# A nanobody against a RelE/ParE family toxin, swap by swap

The target was a RelE/ParE family toxin from a type II toxin-antitoxin system of Bacteroidota: MSYTLNVQPEAEEDAALIFDELEEMTPGLGQRFLDALDDLYGYIEQFPFGFQKRYKDYRHGYLRRFPYRVVYLVEGDAIYVYQVRHTRRIEDPEFGP

The starting binder was a nanobody of 123 residues: QLQLVESGGGLVQPGGSLRLSCEASGFPVKSNFMGWYRQAPGKQRELVAFIITRYIIRYADSVKGRFTISRDNAKNTVYLQMNSLRPEDTAIYYCAKRSRGISLDDPDAYTYWGKGTPVTVSS

Folding the sequences together gives this model.
């Protein structure tokens, strides 16, 4: 089954803000983060059920080597990415722990 | 030292297609947030599309489904494929590179601009 991955506006902004922060720390680190994020989105697109549900139907995919996770939902043949969230952020009112 | 050069504009009939190119110098397009903006006569400059990664792409509602942004990292070039063109797409199209620290939704988020390439959609 072919899935379409749709990054929502909040997750777009999350990626931009994280990129800016990492580049301020170390030039080039933001790009490494985007590469890792792109790899994770590719994995999720191919294996949307590869990460377990964490809260309701939301699933959390974890980046390698960065302390971030993505929050996503699978509906039919569409995948919606709602947030890129720091791993230490334990709770969110809408998307859960 | 940073330079953005747009090309591919021209005169086209309604329903036609054009492919715009933006060749970047002084920085890699792969490592940067790139966008296309347009400005019609007497109007403010508006976002057409931006690309962060192949999975993170946004289009203005007025062009969604008709325009496609892409990039070729080997050629250090960003493209805008424009299909089903309408007279209201008539504008000068500008390639732009994002400034850091500014929201993607802020119209001032882009600070490096090309000279633009004119597109006229007319019978």
């Amino acid at each position: 089954m072919s899935y379409t991955l749709n990054v929502q506006p909040e997750a777009e902004e999350d990626a931009a803000l994280i990129f800016d922060e990492l580049e301020e720390m170390t030039p080039g680190l933001g790009q490494r983060f985007l590469d890792a994020l792109d790899d994770l989105y590719g994995y999720i697109e191919q294996f949307p059920f590869g990460f377990q549900k964490r809260y309701k139907d939301y699933r959390h995919g974890y980046l390698r080597r960065f302390p971030y996770r993505v929050v996503y939902l699978v509906e039919g043949d569409a995948i919606y990415v709602y947030q890129v969230r720091h791993t230490r952020r334990i709770e969110d009112p809408e998307f859960g722990p | 030292q940073l330079q953005l050069v747009e090309s591919g504009g021209g005169l086209v009939q309604p329903g036609g297609s054009l492919r715009l190119s933006c060749e970047a110098s002084g920085f890699p397009v792969k490592s940067n947030f790139m966008g296309w903006y347009r400005q019609a006569p007497g109007k403010q400059r508006e976002l057409v599309a931006f690309i962060i990664t192949r999975y993170i792409i946004r289009y203005a509602d007025s062009v969604k489904g008709r325009f496609t942004i892409s990039r070729d990292n080997a050629k250090n070039t960003v493209y805008l494929q424009m299909n089903s063109l309408r007279p209201e797409d008539t504008a000068i199209y500008y390639c732009a590179k994002r400034s850091r620290g500014i929201s993607l939704d802020d119209p001032d988020a882009y600070t490096y601009w090309g000279k633009g390439t004119p597109v006229t959609v007319s019978s």

The site was largely helical, with hydrophobic target residues such as Ala16, Phe19 and Leu34 among the acidic Glu12, Asp20, Asp38 and Glu45. All three binding loops of the nanobody, CDR1, CDR2 and CDR3, reached it. Residues below belong to the nanobody unless marked as the target's, and numbering runs sequentially along each chain, without an antibody scheme.

Each mutant was compared with its parent, the best design up to that point, and its swaps were kept only if it did better. Every structure, and every gain, loss or lack of change, was estimated by computation and not measured.

## CDR2 and CDR3 against the acidic side chains

Isoleucine in place of Thr53, with tyrosine in place of Arg54, was predicted to impair binding severely. In the parent, both CDR2 residues engaged target Asp38, the threonine through a hydrogen bond and the arginine through a salt bridge. The mutant could not be placed reliably on the target. Removing a hydroxyl and a positive charge may have left that carboxylate without suitable partners, though neither swap was tested alone.

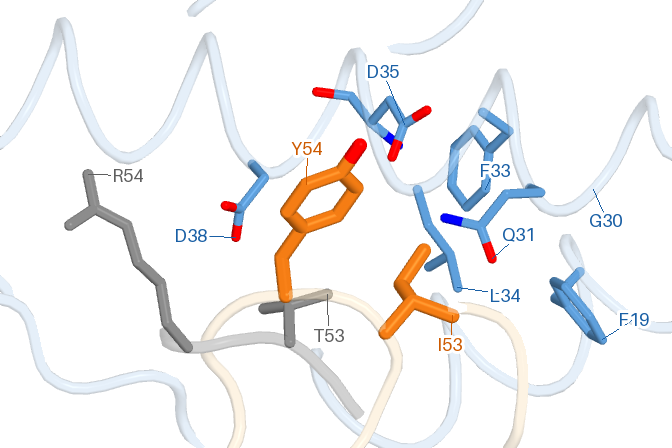
Isoleucine in place of Thr53 and tyrosine in place of Arg54, overlaid on the parent's pose near target Leu34, Asp35 and Asp38, with old side chains gray, new ones orange and target residues blue. Here and below, any dashes link polar atoms that lie close in one sampled model; some don't hold up in repeat predictions, and the text doesn't count them.

Proline in place of Ser103, in CDR3, left predicted binding essentially unchanged. The serine had hydrogen-bonded to target Glu13, which proline only grazed, and the backbone bond from Leu104 to that glutamate also disappeared. Meanwhile Ile102 came to rest against target Glu13 and Leu17. New packing seems to have offset the lost polar contacts, and the parent kept its serine.

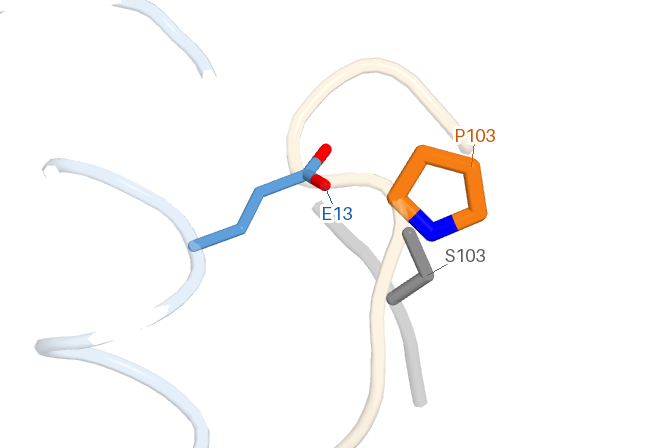
Proline in place of Ser103, beside target Glu13.

The modelled interface deteriorated sharply with tyrosine in place of Phe50 and leucine in place of Ile52, both in CDR2. Position 50 exchanged packing against target Glu12 for a hydrogen bond to it, while position 52 still touched target Leu34. Arg100 gained a salt bridge to target Glu24, but Arg58 stopped packing against target Glu12 and Leu104 lost its backbone bond to target Glu13. The new polar contacts apparently could not make up for a poorer fit.

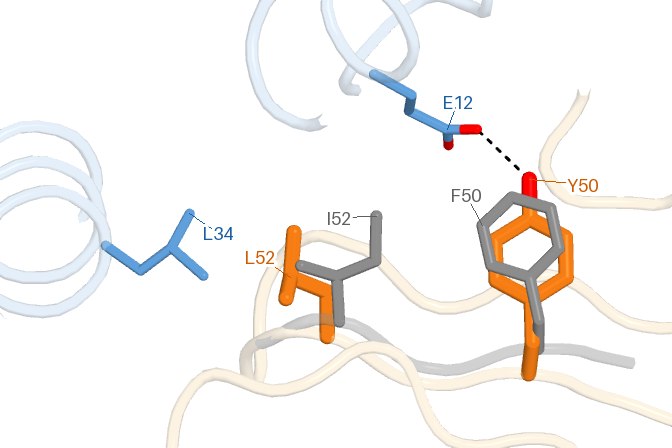
Tyrosine in place of Phe50 and leucine in place of Ile52, with target Glu12 and Leu34.

Threonine in place of Ile56 was predicted to impair binding. This CDR2 isoleucine had lain against target Val7, Glu12 and Tyr41, and the smaller, more polar threonine no longer reached the tyrosine. Arg58 also lost its packing against target Glu12. Gains elsewhere, including a hydrogen bond from Ser31 to target Asp35, did not compensate, suggesting that nonpolar contact with target Tyr41 mattered.

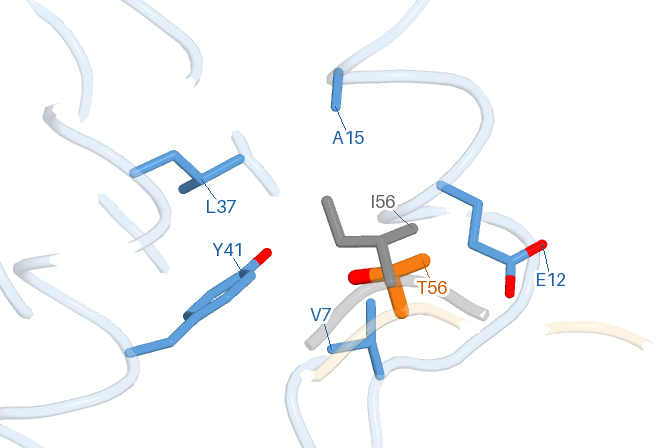
Threonine in place of Ile56, among target Val7, Glu12 and Tyr41.

## The hydrophobic patch and its borders

With tyrosine in place of Phe33, in CDR1, the modelled interface improved. The ring still covered target Ala16 and Phe19 and now reached target Leu34 as well. Nearby, the Lys30 backbone bonded to target Gln31 and Ser31 to target Asp35. In CDR3, Ile102 gained contact with target Leu17, while Arg98 lost its salt bridge to target Asp20 and Leu104 let go of target Glu12 and Glu13. Tyrosine adds only a hydroxyl, so a plausible reading is that it seated the ring and its loop better over the hydrophobic patch. This mutant became the parent.

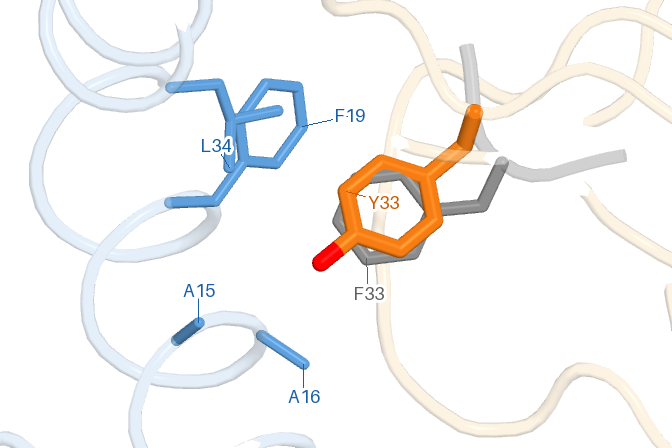
Tyrosine in place of Phe33, facing target Ala15, Ala16, Phe19 and Leu34.

Glutamine in place of Asn32, together with asparagine in place of Arg54, was predicted to improve binding. Position 32, in CDR1, only brushed target Gln31 before and after. Arg54 by now merely rested against target Asp38, whereas asparagine kept that contact and added both side-chain and backbone hydrogen bonds. A short amide may suit this aspartate better than a long, flexible cation, but the contributions of the two swaps were not separated. Both were carried forward with Tyr33.

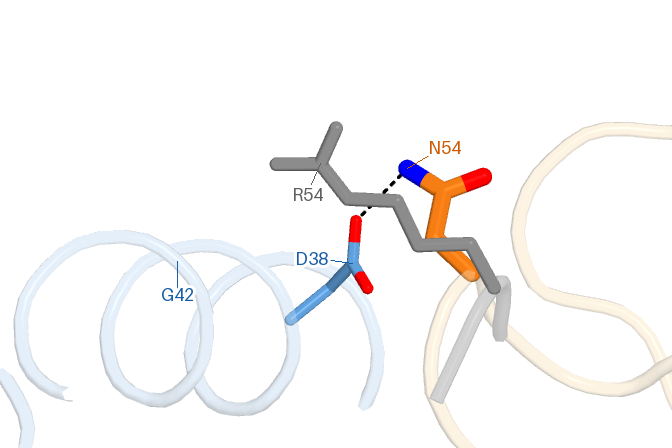
Asparagine in place of Arg54, with target Asp38 and Gly42.

Methionine in place of Gly101, in CDR3, made the modelled interface deteriorate greatly. The backbone bond to target Asp20 survived, and the new side chain lay across target Ala16, Phe19 and Leu34. Those were exactly the contacts that Tyr33 lost. The methionine appears to have displaced the aromatic ring from a patch that was already covered, which suggests that glycine was useful for the room it left.

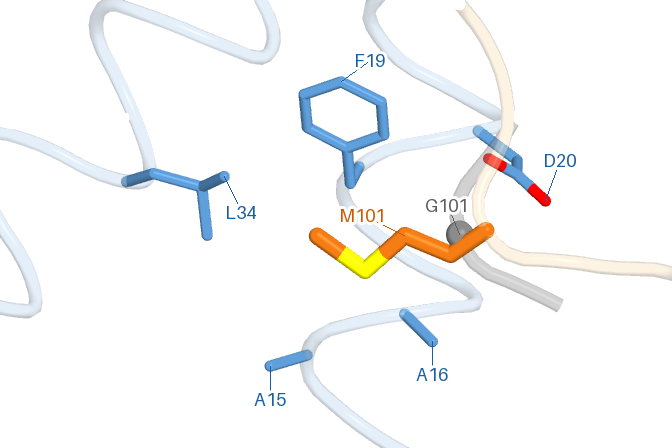
Methionine in place of Gly101, against target Ala16, Phe19, Asp20 and Leu34.

Tyrosine in place of Ser31 was predicted to impair binding greatly. This small CDR1 residue had fitted against target Gln31 and Leu34 while hydrogen-bonding to target Asp35. No dependable bound arrangement emerged for the mutant. Tyrosine also offers a hydroxyl, but at the far end of a large ring that was probably hard to accommodate so close to the helix.

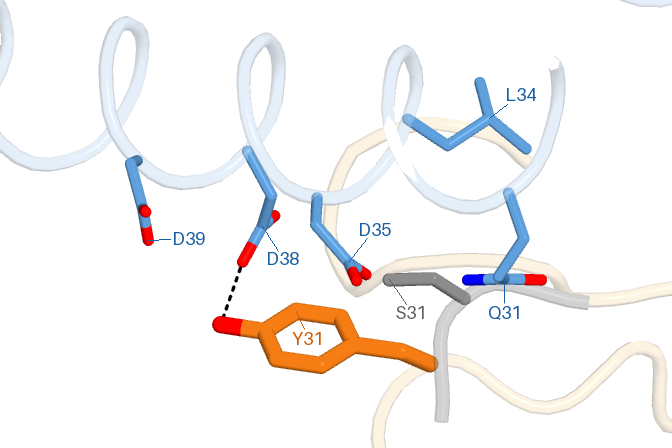
Tyrosine in place of Ser31, near target Gln31, Leu34 and Asp35.

## CDR2 near target Tyr41, and the CDR3 backbone

The modelled interface deteriorated badly with histidine in place of Tyr55 and aspartate in place of Ser99. In CDR2, Tyr55 had spread over target Leu5, Asp38, Tyr41, Gly42 and Glu45, hydrogen-bonding to the last of these. Ser99, in CDR3, had scarcely met target Phe19. The mutant's position on the target was uncertain. The smaller ring may have given up broad contact, the added negative charge may have been repelled by the acidic site, or both.

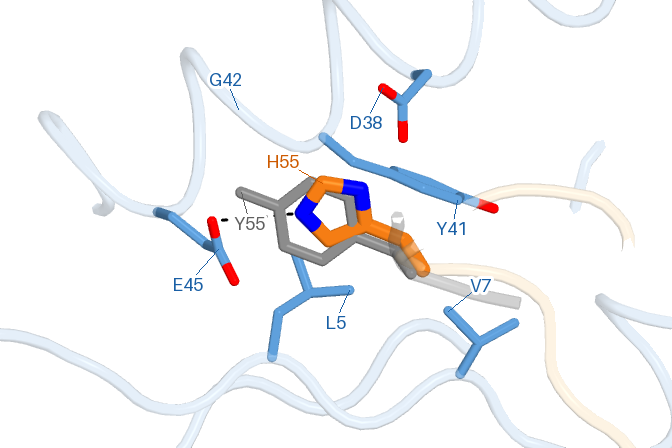
Histidine in place of Tyr55, among target Leu5, Asp38, Tyr41, Gly42 and Glu45.

Valine in place of Ile52, combined with asparagine in place of Ile56, was predicted to impair binding severely. Valine still touched target Leu34, but asparagine retained only target Glu12 and lost target Tyr41. Thr53 also lost its hydrogen bond to target Asp38. As with threonine earlier, a polar residue at position 56 failed to reach the target's ring, although shortening position 52 may have added to the cost.

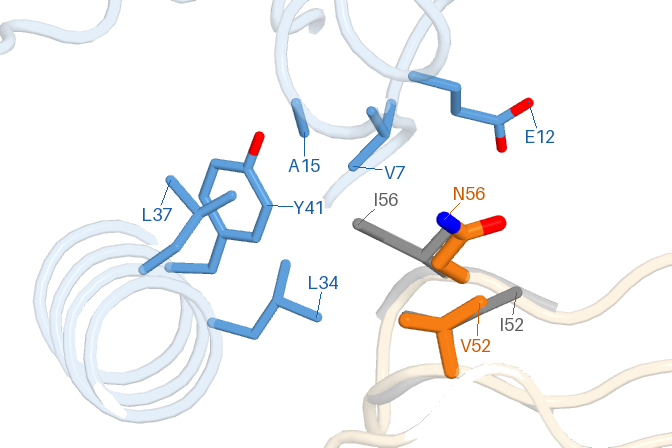
Valine in place of Ile52 and asparagine in place of Ile56, with target Glu12, Leu34 and Tyr41.

With proline in place of Ser99, the modelled interface deteriorated steeply. The serine had hardly touched target Phe19, yet the mutant had no trustworthy placement, so direct contacts did not explain the result. Proline restricts the backbone and removes an amide hydrogen, which could have altered the shape of CDR3.

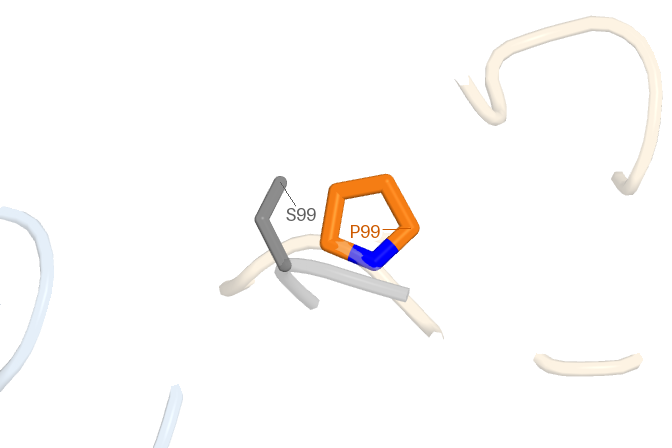
Proline in place of Ser99, overlaid on the parent's pose, with no target residue near enough to draw.

## CDR1 and CDR2 along the target helices

Tyrosine in place of Ser31, now paired with phenylalanine in place of Tyr33, was predicted to impair binding by a wide margin. Tyr31 touched target Leu34 and Asp35 and kept the hydrogen bond to the aspartate, while Phe33 held the same hydrophobic contacts as the tyrosine it replaced. However, position 31 and the Lys30 backbone both lost their hold on target Gln31, and Asn54 no longer packed against target Asp38. A bulky residue could thus be fitted at position 31, but seemingly at its neighbours' expense.

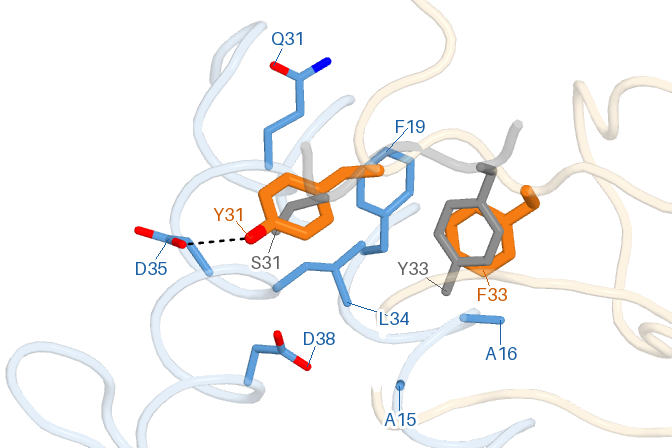
Tyrosine in place of Ser31 and phenylalanine in place of Tyr33, with target Ala16, Phe19, Gln31, Leu34 and Asp35.

The modelled interface deteriorated with histidine in place of Arg58, in CDR2. The arginine had formed a salt bridge with target Glu12 in the starting design but made only glancing contact in this parent. Histidine both packed against that glutamate and hydrogen-bonded to it, so the contacts did not account for the decline. Losing a positive charge near an acidic surface is one possible cause.

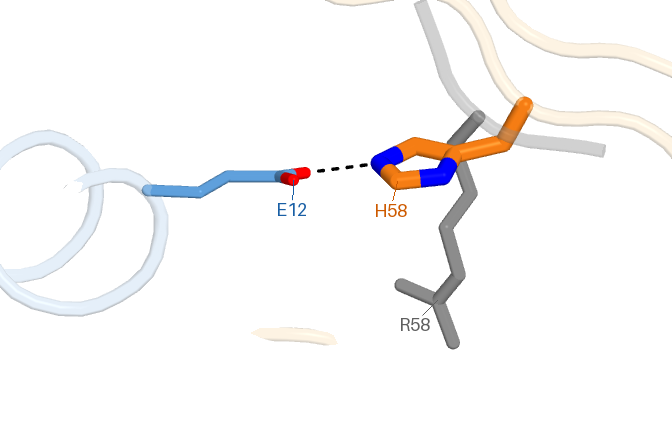
Histidine in place of Arg58, beside target Glu12.

Threonine in place of Ser31 and phenylalanine in place of Tyr33 were together predicted to impair binding heavily. The parent's serine had bonded to target Asp35 and its tyrosine had covered the hydrophobic patch, but the mutant yielded no reliable complex to compare. Threonine's extra methyl group may have crowded the helix, while the other swap undid an earlier gain. How the cost divided between them remained unknown.

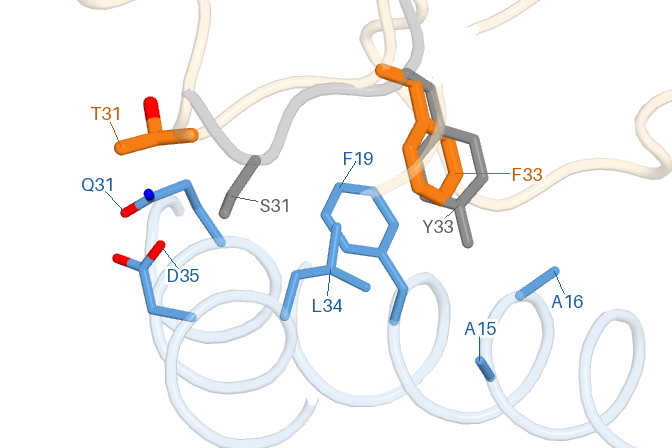
Threonine in place of Ser31 and phenylalanine in place of Tyr33, overlaid on the parent's pose near target Phe19, Gln31, Leu34 and Asp35.

With threonine in place of Lys30 and tryptophan in place of Tyr55, the modelled interface deteriorated greatly. Lys30 had given CDR1 a backbone bond to target Gln31 and a salt bridge to target Asp35, whereas threonine made no lasting contact. Tryptophan kept most of the tyrosine's packing but lost target Gly42 and the hydrogen bond to target Glu45. Each swap removed a partner for a target carboxylate, so either could have contributed.

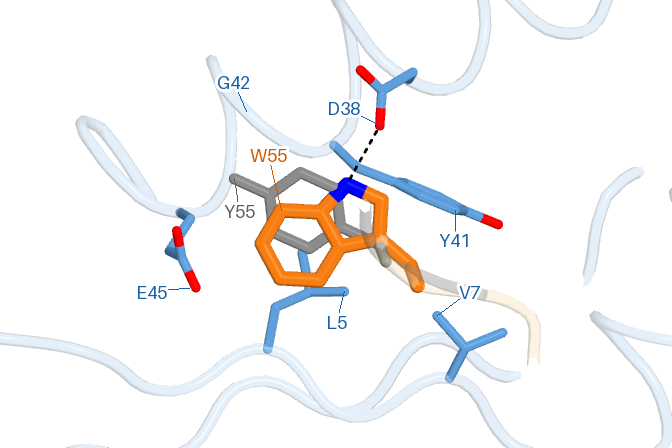
Tryptophan in place of Tyr55, among target Leu5, Asp38, Tyr41, Gly42 and Glu45.

Phenylalanine in place of Tyr33, with leucine in place of Ile52, was predicted to impair binding sharply. The ring stayed on target Ala16 and Phe19 but lost target Leu34, and the salt bridge from Lys30 to target Asp35 disappeared. Leucine still touched target Leu34. Its different branching may have fitted less well, though it was never tried without a second swap.

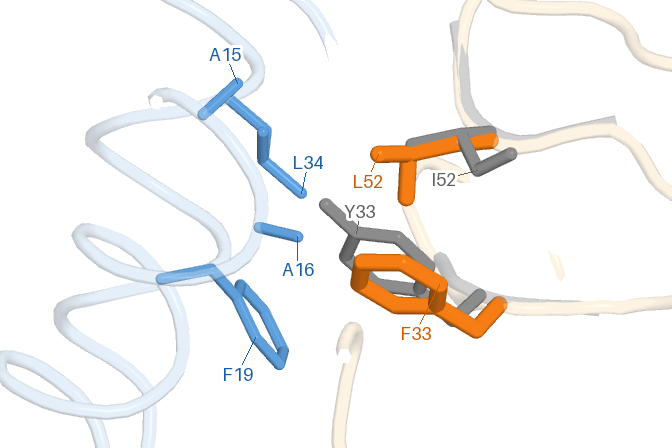
Phenylalanine in place of Tyr33 and leucine in place of Ile52, with target Ala16, Phe19 and Leu34.

Glutamate in place of Gln32 caused the modelled interface to deteriorate severely. The glutamine had only skimmed target Gln31, yet the mutant could not be positioned with confidence. Because the two side chains are nearly the same size, charge is the likelier explanation: a new carboxylate in CDR1 may have been repelled by acidic target residues such as Asp35.

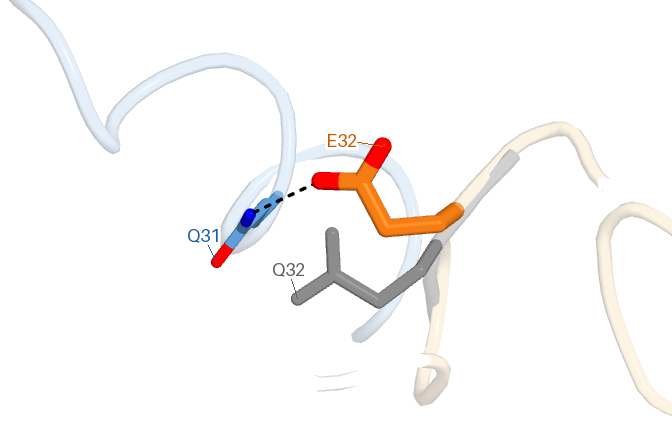
Glutamate in place of Gln32, beside target Gln31.

## The interface as a whole

The best design carried glutamine in place of Asn32, tyrosine in place of Phe33 and asparagine in place of Arg54. Its interface was modelled with confidence, and it was predicted to bind better than the starting nanobody.

Its sequence was: QLQLVESGGGLVQPGGSLRLSCEASGFPVKSQYMGWYRQAPGKQRELVAFIITNYIIRYADSVKGRFTISRDNAKNTVYLQMNSLRPEDTAIYYCAKRSRGISLDDPDAYTYWGKGTPVTVSS

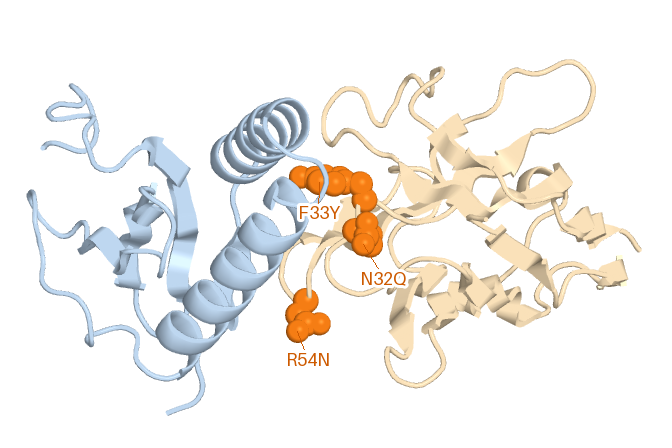
The final complex, with the target pale blue, the nanobody pale orange and the side chains that differ from the start as orange spheres.

The predictions favored an aromatic ring, preferably tyrosine, at position 33 to cover target Ala16, Phe19 and Leu34, with Gly101 leaving it room and bonding through its backbone to target Asp20. Isoleucines at positions 52 and 56 extended the nonpolar contact to target Leu34 and Tyr41, the evidence being more direct for position 56.

Around that core, the favored design gave the target's acids well-fitted partners: Lys30 and a small Ser31 for target Asp35, Thr53 and Asn54 for target Asp38, and the broadly packed Tyr55 for target Glu45. Several of these preferences rested on paired swaps and remained tentative.

The predictions argued against extra bulk at positions 31 and 101, polar residues at 56, proline at 99, histidine at 58 and added negative charge, most clearly at 32. They favored covering the hydrophobic patch while preserving the polar contacts around it, since a new contact could cost more than it gained when it displaced a neighbour.